Reading the interface between a minibinder and RecX

The starting design is a minibinder of 63 residues whose three helices all touch a largely helical face of the regulatory protein RecX from Legionellaceae.

Target sequence: MTKVFVAAVALLARREHGYEELAQKLTKKGFASADILVALTECQRLELQSDRRFVEILLRARIRQGYGPERVRNELRQKQVDRALLEQVLADDPVDWTAHALQVLQKKYKSLGPKTYAEQQKQKQFLLYRGFPNHTIAQAFEQRIDAINTSKHDEYS

Starting binder sequence: DDDDDDEDLARDPRYSGIRPAIRALARFLLAPESGASGGSAAQQQEQLEEHLRNIRSAVRAFR

Predicted complex (target, then binder):
Amino acid sequence: MTKVFVAAVALLARREHGYEELAQKLTKKGFASADILVALTECQRLELQSDRRFVEILLRARIRQGYGPERVRNELRQKQVDRALLEQVLADDPVDWTAHALQVLQKKYKSLGPKTYAEQQKQKQFLLYRGFPNHTIAQAFEQRIDAINTSKHDEYS
Amino acid sequence: DDDDDDEDLARDPRYSGIRPAIRALARFLLAPESGASGGSAAQQQEQLEEHLRNIRSAVRAFR
């Protein structure tokens, strides 16, 4: 077992990594690129490292933190992970991004709808900053308005 | 900086079945290889293969 392989396993023992993320950390530790390639190819063969597993873990972590799919796509692009892997993961286990966006709004704004257009725009900007695309934001606000109107009709009807 | 994001990724409940097997492999690989208490090369190879089997088993169970 090479020193670079041992260093890679030690990093993976803390958490899963993307392949390129792990390669960059080993480069910063002073290992040569040829040695890194051999070691990380072996890690993949042994299932010690998996980009698909990294995508699944990242996706779950960012959902827990209240982020939308564009945040996940941007992070994966920065780590040079194949974009097709996220689409495969989402195809295999779809996420209801509209329901998630509603949950994020409820936590931030305590379930009360915006009282003004300016408040509505601030709340939409918040979701945009969290990485929700415009069509998801629009659907979230449509569903939020419907839920408020249904509750009011139940109270007065 | 990268360690802040590492903590959130390290806490994934589904990865928790794989991480202990990888930690055990890491401890085995980092142990002194002086041979004073490590046994024969054949025993060390068998122990390595046991760690790798445990990782593969944990990965299969995660799916």

The binder's acidic first helix meets target Arg15, Lys25 and Arg62. Its second lays Ile22, Leu25, Leu29 and Leu30 along a nonpolar stretch that includes target Val6, Val9, Leu12 and Ala13, and its third reaches target Met1 and Leu46 through Leu48. All structures and changes in binding described here are computational predictions, not observations. Each trial mutates the current lead, meaning the best binder so far.

What does D8G + R14L do, given that binder Asp8 hydrogen-bonds to target Arg64 and Gln65, and binder Arg14 lies against the like-charged target Arg60? The predicted effect is neutral, and the starting design stays. Gly8 loses target Gln65 but keeps its backbone bond to Arg64, while Leu14 meets target Arg60 without repulsion. Loss and relief may cancel, or both may be small.

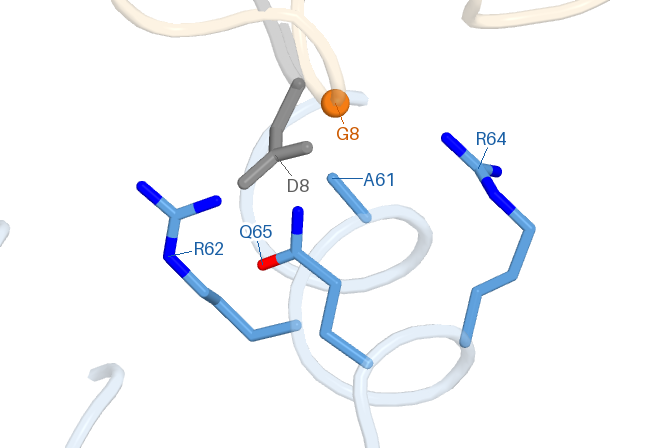
D8G beside target Arg64 and Gln65, with the old side chain gray, the new one orange and target residues blue. Throughout, dashed lines are the polar contacts of just the one model drawn; the description keeps to bonds found in a majority of the models.

Binder Tyr15 touches target Arg15, Glu16 and Ile57 and bonds to the Leu12 backbone, while binder Leu25 sits against target Val9 and Leu48. How does Y15N + L25R fare? It underperforms badly in silico and is dropped. The binder shifts, Asn15 bonds to the target backbone at Arg14 and Glu16, and Arg25 gives up target Val9 for Leu46. A charge on a nonpolar patch is plausibly costly, though this trial cannot separate the mutations.

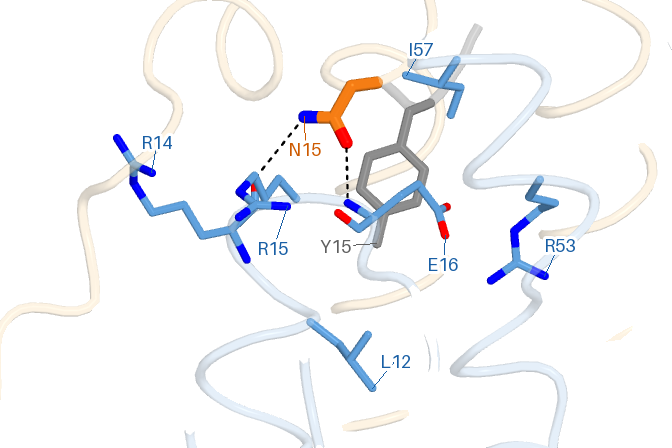
Y15N near target Leu12, Arg15, Glu16 and Ile57.

Does E33M + I55V matter, when binder Glu33 has no lasting partner and binder Ile55 rests on target Leu48? The variant is about equal by the score and is not kept. Met33 also finds no partner, and Val55 still reaches target Leu48, so a smaller branched side chain seems sufficient there.

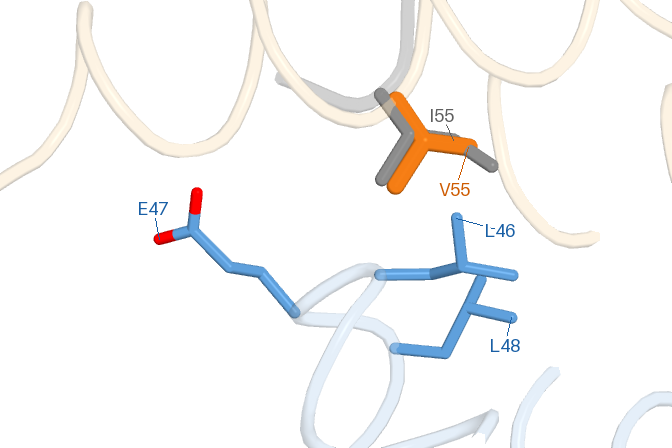
I55V beside target Leu46, Glu47 and Leu48.

Binder Asp12 touches target Ile57 and forms a salt bridge with Arg60, and binder Ile18 leans on target Arg53. What follows from D12G + I18L? Predicted stability hardly moves, so the current lead stands. Gly12 loses the bridge, Leu18 retains target Arg53, and binder Leu9 and Tyr15 gain hydrogen bonds to the target. The bridge may be dispensable, or these bonds may compensate.

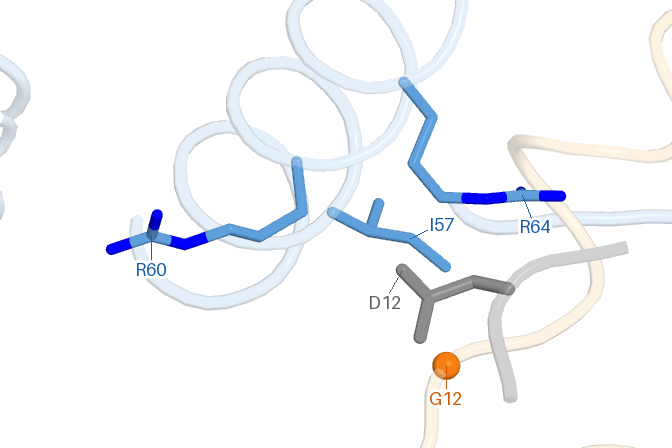
D12G near target Ile57, Arg60 and Arg64.

What about R19A + S37H, where binder Arg19 lies on target Ala13 and binder Ser37 sits in a loop without a steady contact? The pair performs on a par in silico and is set aside. Ala19 only grazes target Ala13 and His37 remains unengaged, suggesting that the long arginine contributes little.

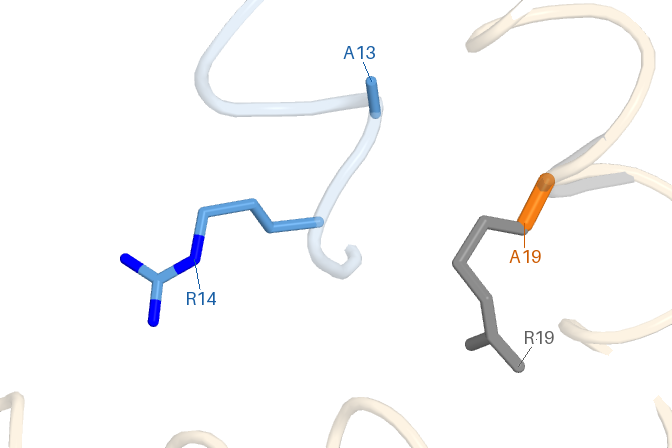
R19A beside target Ala13 and Arg14.

Binder Leu25 spans target Val9 and Leu48, and binder Leu29 nestles among target Met1, Phe5, Val6 and Val9. What happens with L25V + L29M, which keeps both nonpolar? It is predicted to destabilize the complex greatly and is discarded. Val25 no longer reaches target Leu48, and Met29 loses target Met1 and Val9. This patch appears to need length and shape as well as hydrophobicity, although either mutation could dominate.

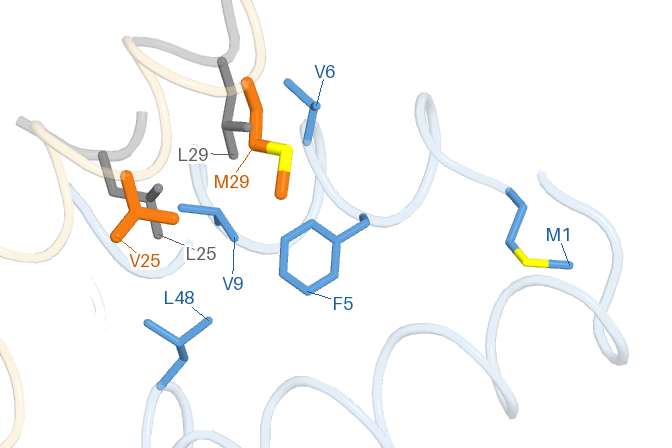
L25V + L29M among target Met1, Phe5, Val6, Val9 and Leu48.

In the third helix, binder Leu48 touches target Met1, while binder Phe62 has no consistent partner. How does L48Y + F62Y compare? It outperforms the starting design in silico and becomes the current lead. Tyr48 keeps target Met1, and Tyr62 settles against target Arg53 and Glu56 while hydrogen-bonding to Glu56 and Arg60. Binder Arg63 also gains a salt bridge to target Glu47. Tyrosine's hydroxyl can donate and accept hydrogen bonds, which probably suits the mixed charges facing position 62, but neither mutation is tested alone.

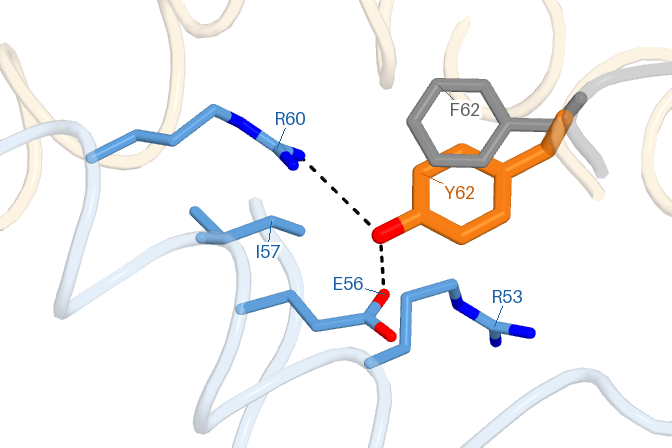
F62Y near target Arg53, Glu56, Ile57 and Arg60.

What comes of enlarging side chains through A26V + I55Y + V59W? Binder Ala26 skims target Val9, Ala10 and Ala13, while binder Ile55 and Val59 touch target Leu48 and Glu47, respectively. The result is far inferior by the score and is rejected. Val26 meets target Val9 and Ala10, Tyr55 bonds to the target Glu47 backbone, and Trp59 reaches target Arg53. However, binder Tyr15 and Ile18 lose that arginine, and binder Ile22 loses target Leu12. The added bulk may displace existing packing.

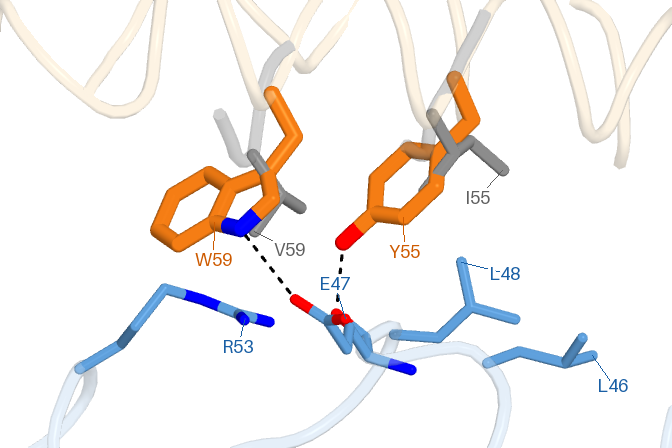
I55Y + V59W beside target Leu46, Glu47, Leu48 and Arg53.

Binder Asp2 lacks a regular partner, binder Leu9 contacts target Arg15, Ile57 and Leu58, and binder Ile55 contacts target Leu48. What is the effect of D2E + L9I + I55V? The prediction is essentially unchanged, as is the current lead. Glu2 stays free, and Ile9 and Val55 keep the same partners, presumably because the chemistry is conserved.

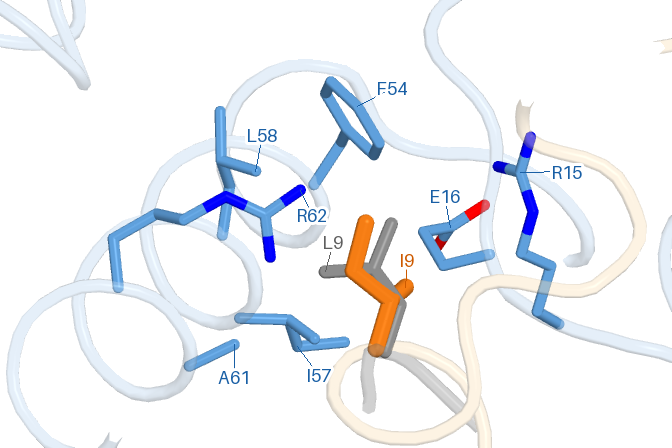
L9I among target Arg15, Phe54, Ile57 and Leu58.

How does D5N + R14Y + R19Q play out, with binder Asp5 now unengaged, binder Arg14 against target Arg60, and binder Arg19 just brushing target Ala13 and Arg14? It roughly ties in silico and is not adopted. Tyr14 moves to target Glu16, Arg53 and Ile57, and Gln19 bonds to the target Ala13 backbone. Losses near the binder's amino terminus, including Asp3's salt bridge with target Arg14, may offset these gains.

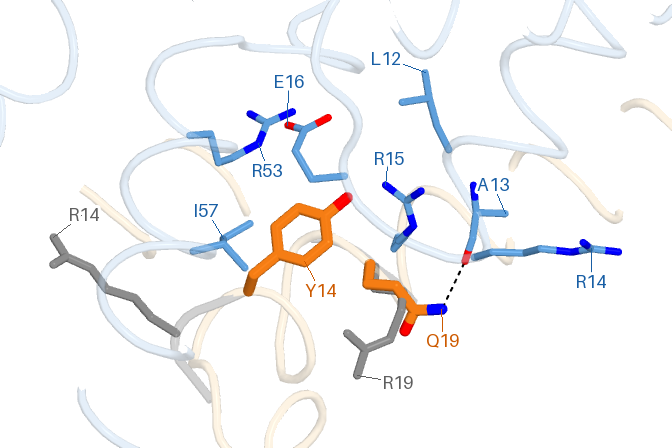
R14Y + R19Q near target Ala13, Glu16, Arg53 and Ile57.

Binder Arg14 adjoins target Arg60, and binder Tyr15 covers target Arg15, Glu16, Arg53 and Ile57. What does R14Q + Y15Q bring? The predicted effect is negligible, and the current lead holds. Gln14 hydrogen-bonds to target Arg60 and Gln15 to target Glu16. In this charged region, polar bonds can apparently stand in for aromatic packing.

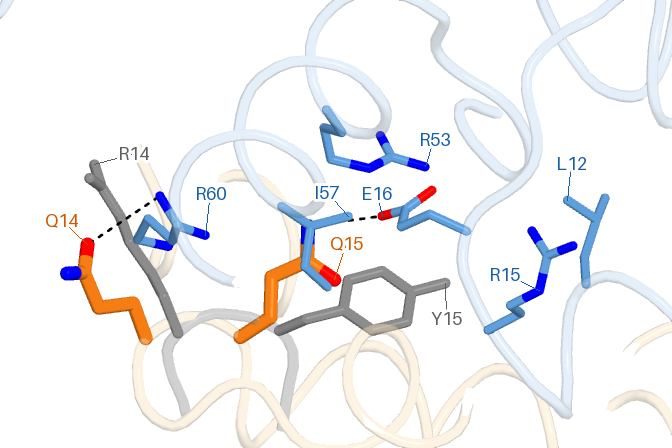
R14Q + Y15Q beside target Arg15, Glu16, Ile57 and Arg60.

Binder Asp6 pairs with target Arg15, binder Leu9 lies on target Arg15, Ile57 and Leu58, and binder Leu25 joins target Val9 and Leu48. Where does D6Y + L9Q + L25H land? Its predicted effect is strongly negative, so it is dropped. Tyr6 trades the salt bridge for contact with target Arg14, Gln9 loses target Leu58 while bonding to the Glu16 backbone, and His25 scarcely reaches target Val9. Lost packing at position 25 is again a suspect, though the other mutations may contribute.

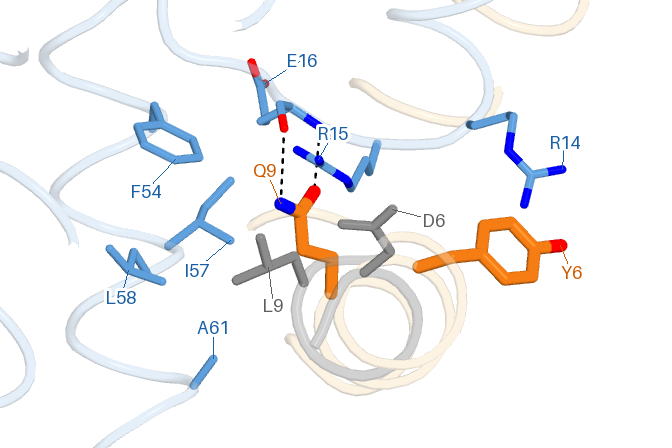
D6Y + L9Q near target Arg14, Arg15, Glu16, Ile57 and Leu58.

What results from Y15N + I55V + V59I, given binder Tyr15's place among target Arg15, Glu16, Arg53 and Ile57, with binder Ile55 and Val59 on target Leu48 and Glu47? The variant is comparable by the score and is not retained. Asn15 bonds to target Glu16 and touches Ile57, Val55 keeps its partner, and Ile59 adds target Arg53. Since Y15N is tolerated here, L25R looks the likelier cause of their earlier joint loss, although the surrounding sequence differs.

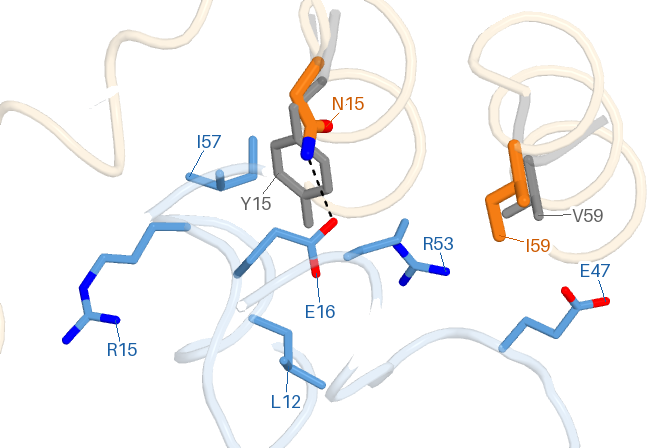
Y15N + V59I beside target Glu16, Glu47, Arg53 and Ile57.

Binder Asp2 and Ser37 lie in loops and Pro32 in the second helix, none in sustained contact with RecX. What does D2E + P32V + S37N do? It is predicted to stabilize the complex, and all three mutations enter the current lead. The new residues form no lasting contacts either, so contacts do not explain the gain. Replacing proline restores a backbone hydrogen-bond donor and might help the helix, but that is conjecture.

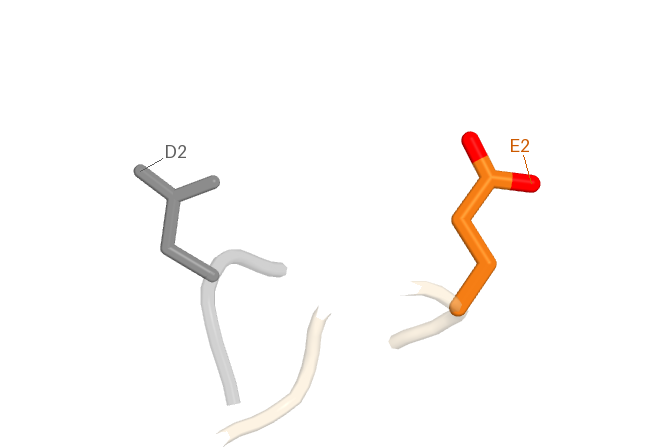
D2E with the old binder laid onto the new pose, and no target residue close enough to draw.

How does D8G + R23K fare, with binder Asp8 bonded to target Arg64 and Gln65 and binder Arg23 resting on target Ala13? It matches the current lead in silico without replacing it. Gly8 again keeps only the backbone bond to target Arg64, and Lys23 preserves the contact with target Ala13. The bond to target Gln65 seems expendable.

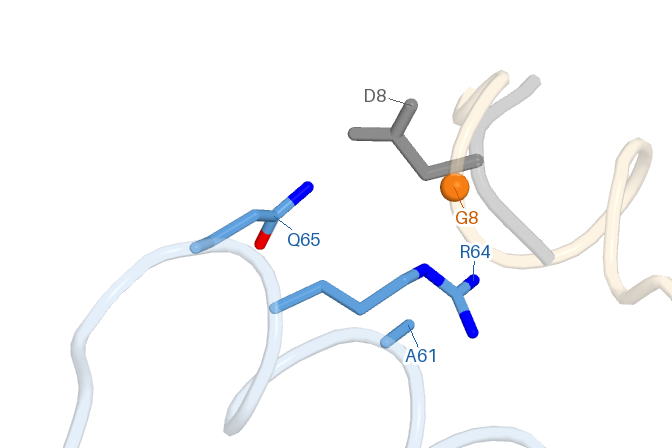
D8G near target Ala61, Arg64 and Gln65.

Binder Arg14, Arg23 and Leu30 touch target Arg60, Ala13 and Val6, respectively. What follows from R14L + R23K + L30Q? Predicted stability is much the same, and nothing is carried forward. Leu14 and Lys23 keep their partners, while Gln30 makes only glancing contact. Binder Glu33 now meets target Val6, perhaps covering for the missing leucine.

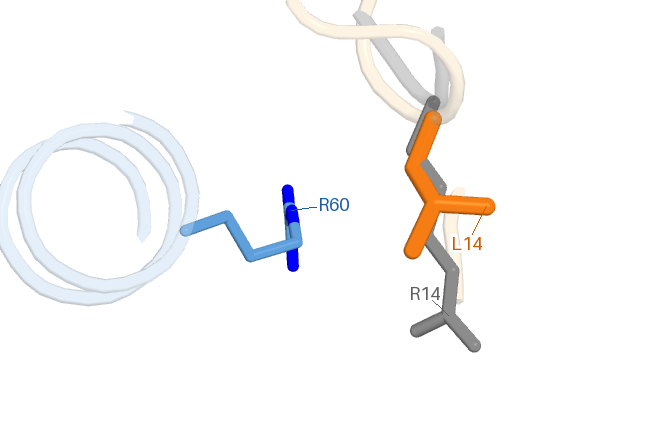
R14L beside target Arg60.

Does R23K + A42E change anything, when binder Arg23 touches target Ala13 and binder Ala42 has no stable contact? The designs are about level by the score, so the current lead remains. Lys23 still lies on target Ala13, and Glu42 finds no partner. The hydrocarbon stem of either lysine or arginine probably serves against the small alanine.

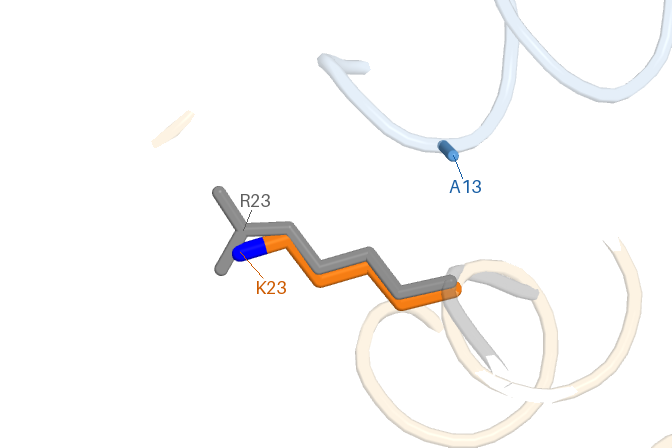
R23K beside target Ala13.

The best design overall carries D2E + P32V + S37N + L48Y + F62Y. It is far superior to the start by the score, and its interface is predicted with confidence.

Final binder sequence: DEDDDDEDLARDPRYSGIRPAIRALARFLLAVESGANGGSAAQQQEQYEEHLRNIRSAVRAYR

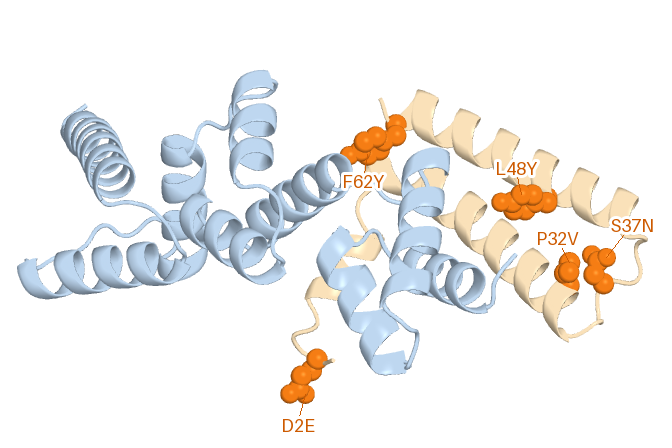
The whole final complex, with the target pale blue, the binder pale orange and side chains that differ from the start as orange spheres.

The predictions favor a closely fitted nonpolar core, with binder Leu25 spanning target Val9 and Leu48, binder Leu29 against target Met1, Phe5, Val6 and Val9, and binder Ile22 on target Leu12 and Ala13. Around it, they accept leucine or isoleucine at binder position 9 and valine or isoleucine at 55 and 59. They favor binder Tyr48 and Tyr62 together, the latter bonding to target Glu56 and Arg60, and also binder Glu2, Val32 and Asn37 as a set, for unclear reasons.

Binder positions 8, 12, 14, 19 and 30 appear permissive, as does 15 when a polar side chain bonds to target Glu16 and the core is intact. What the predictions advise against is replacing binder Leu25, since every combination that does so fares much worse, and enlarging positions 26, 55 and 59 together, where new contacts seem to come at the expense of established ones.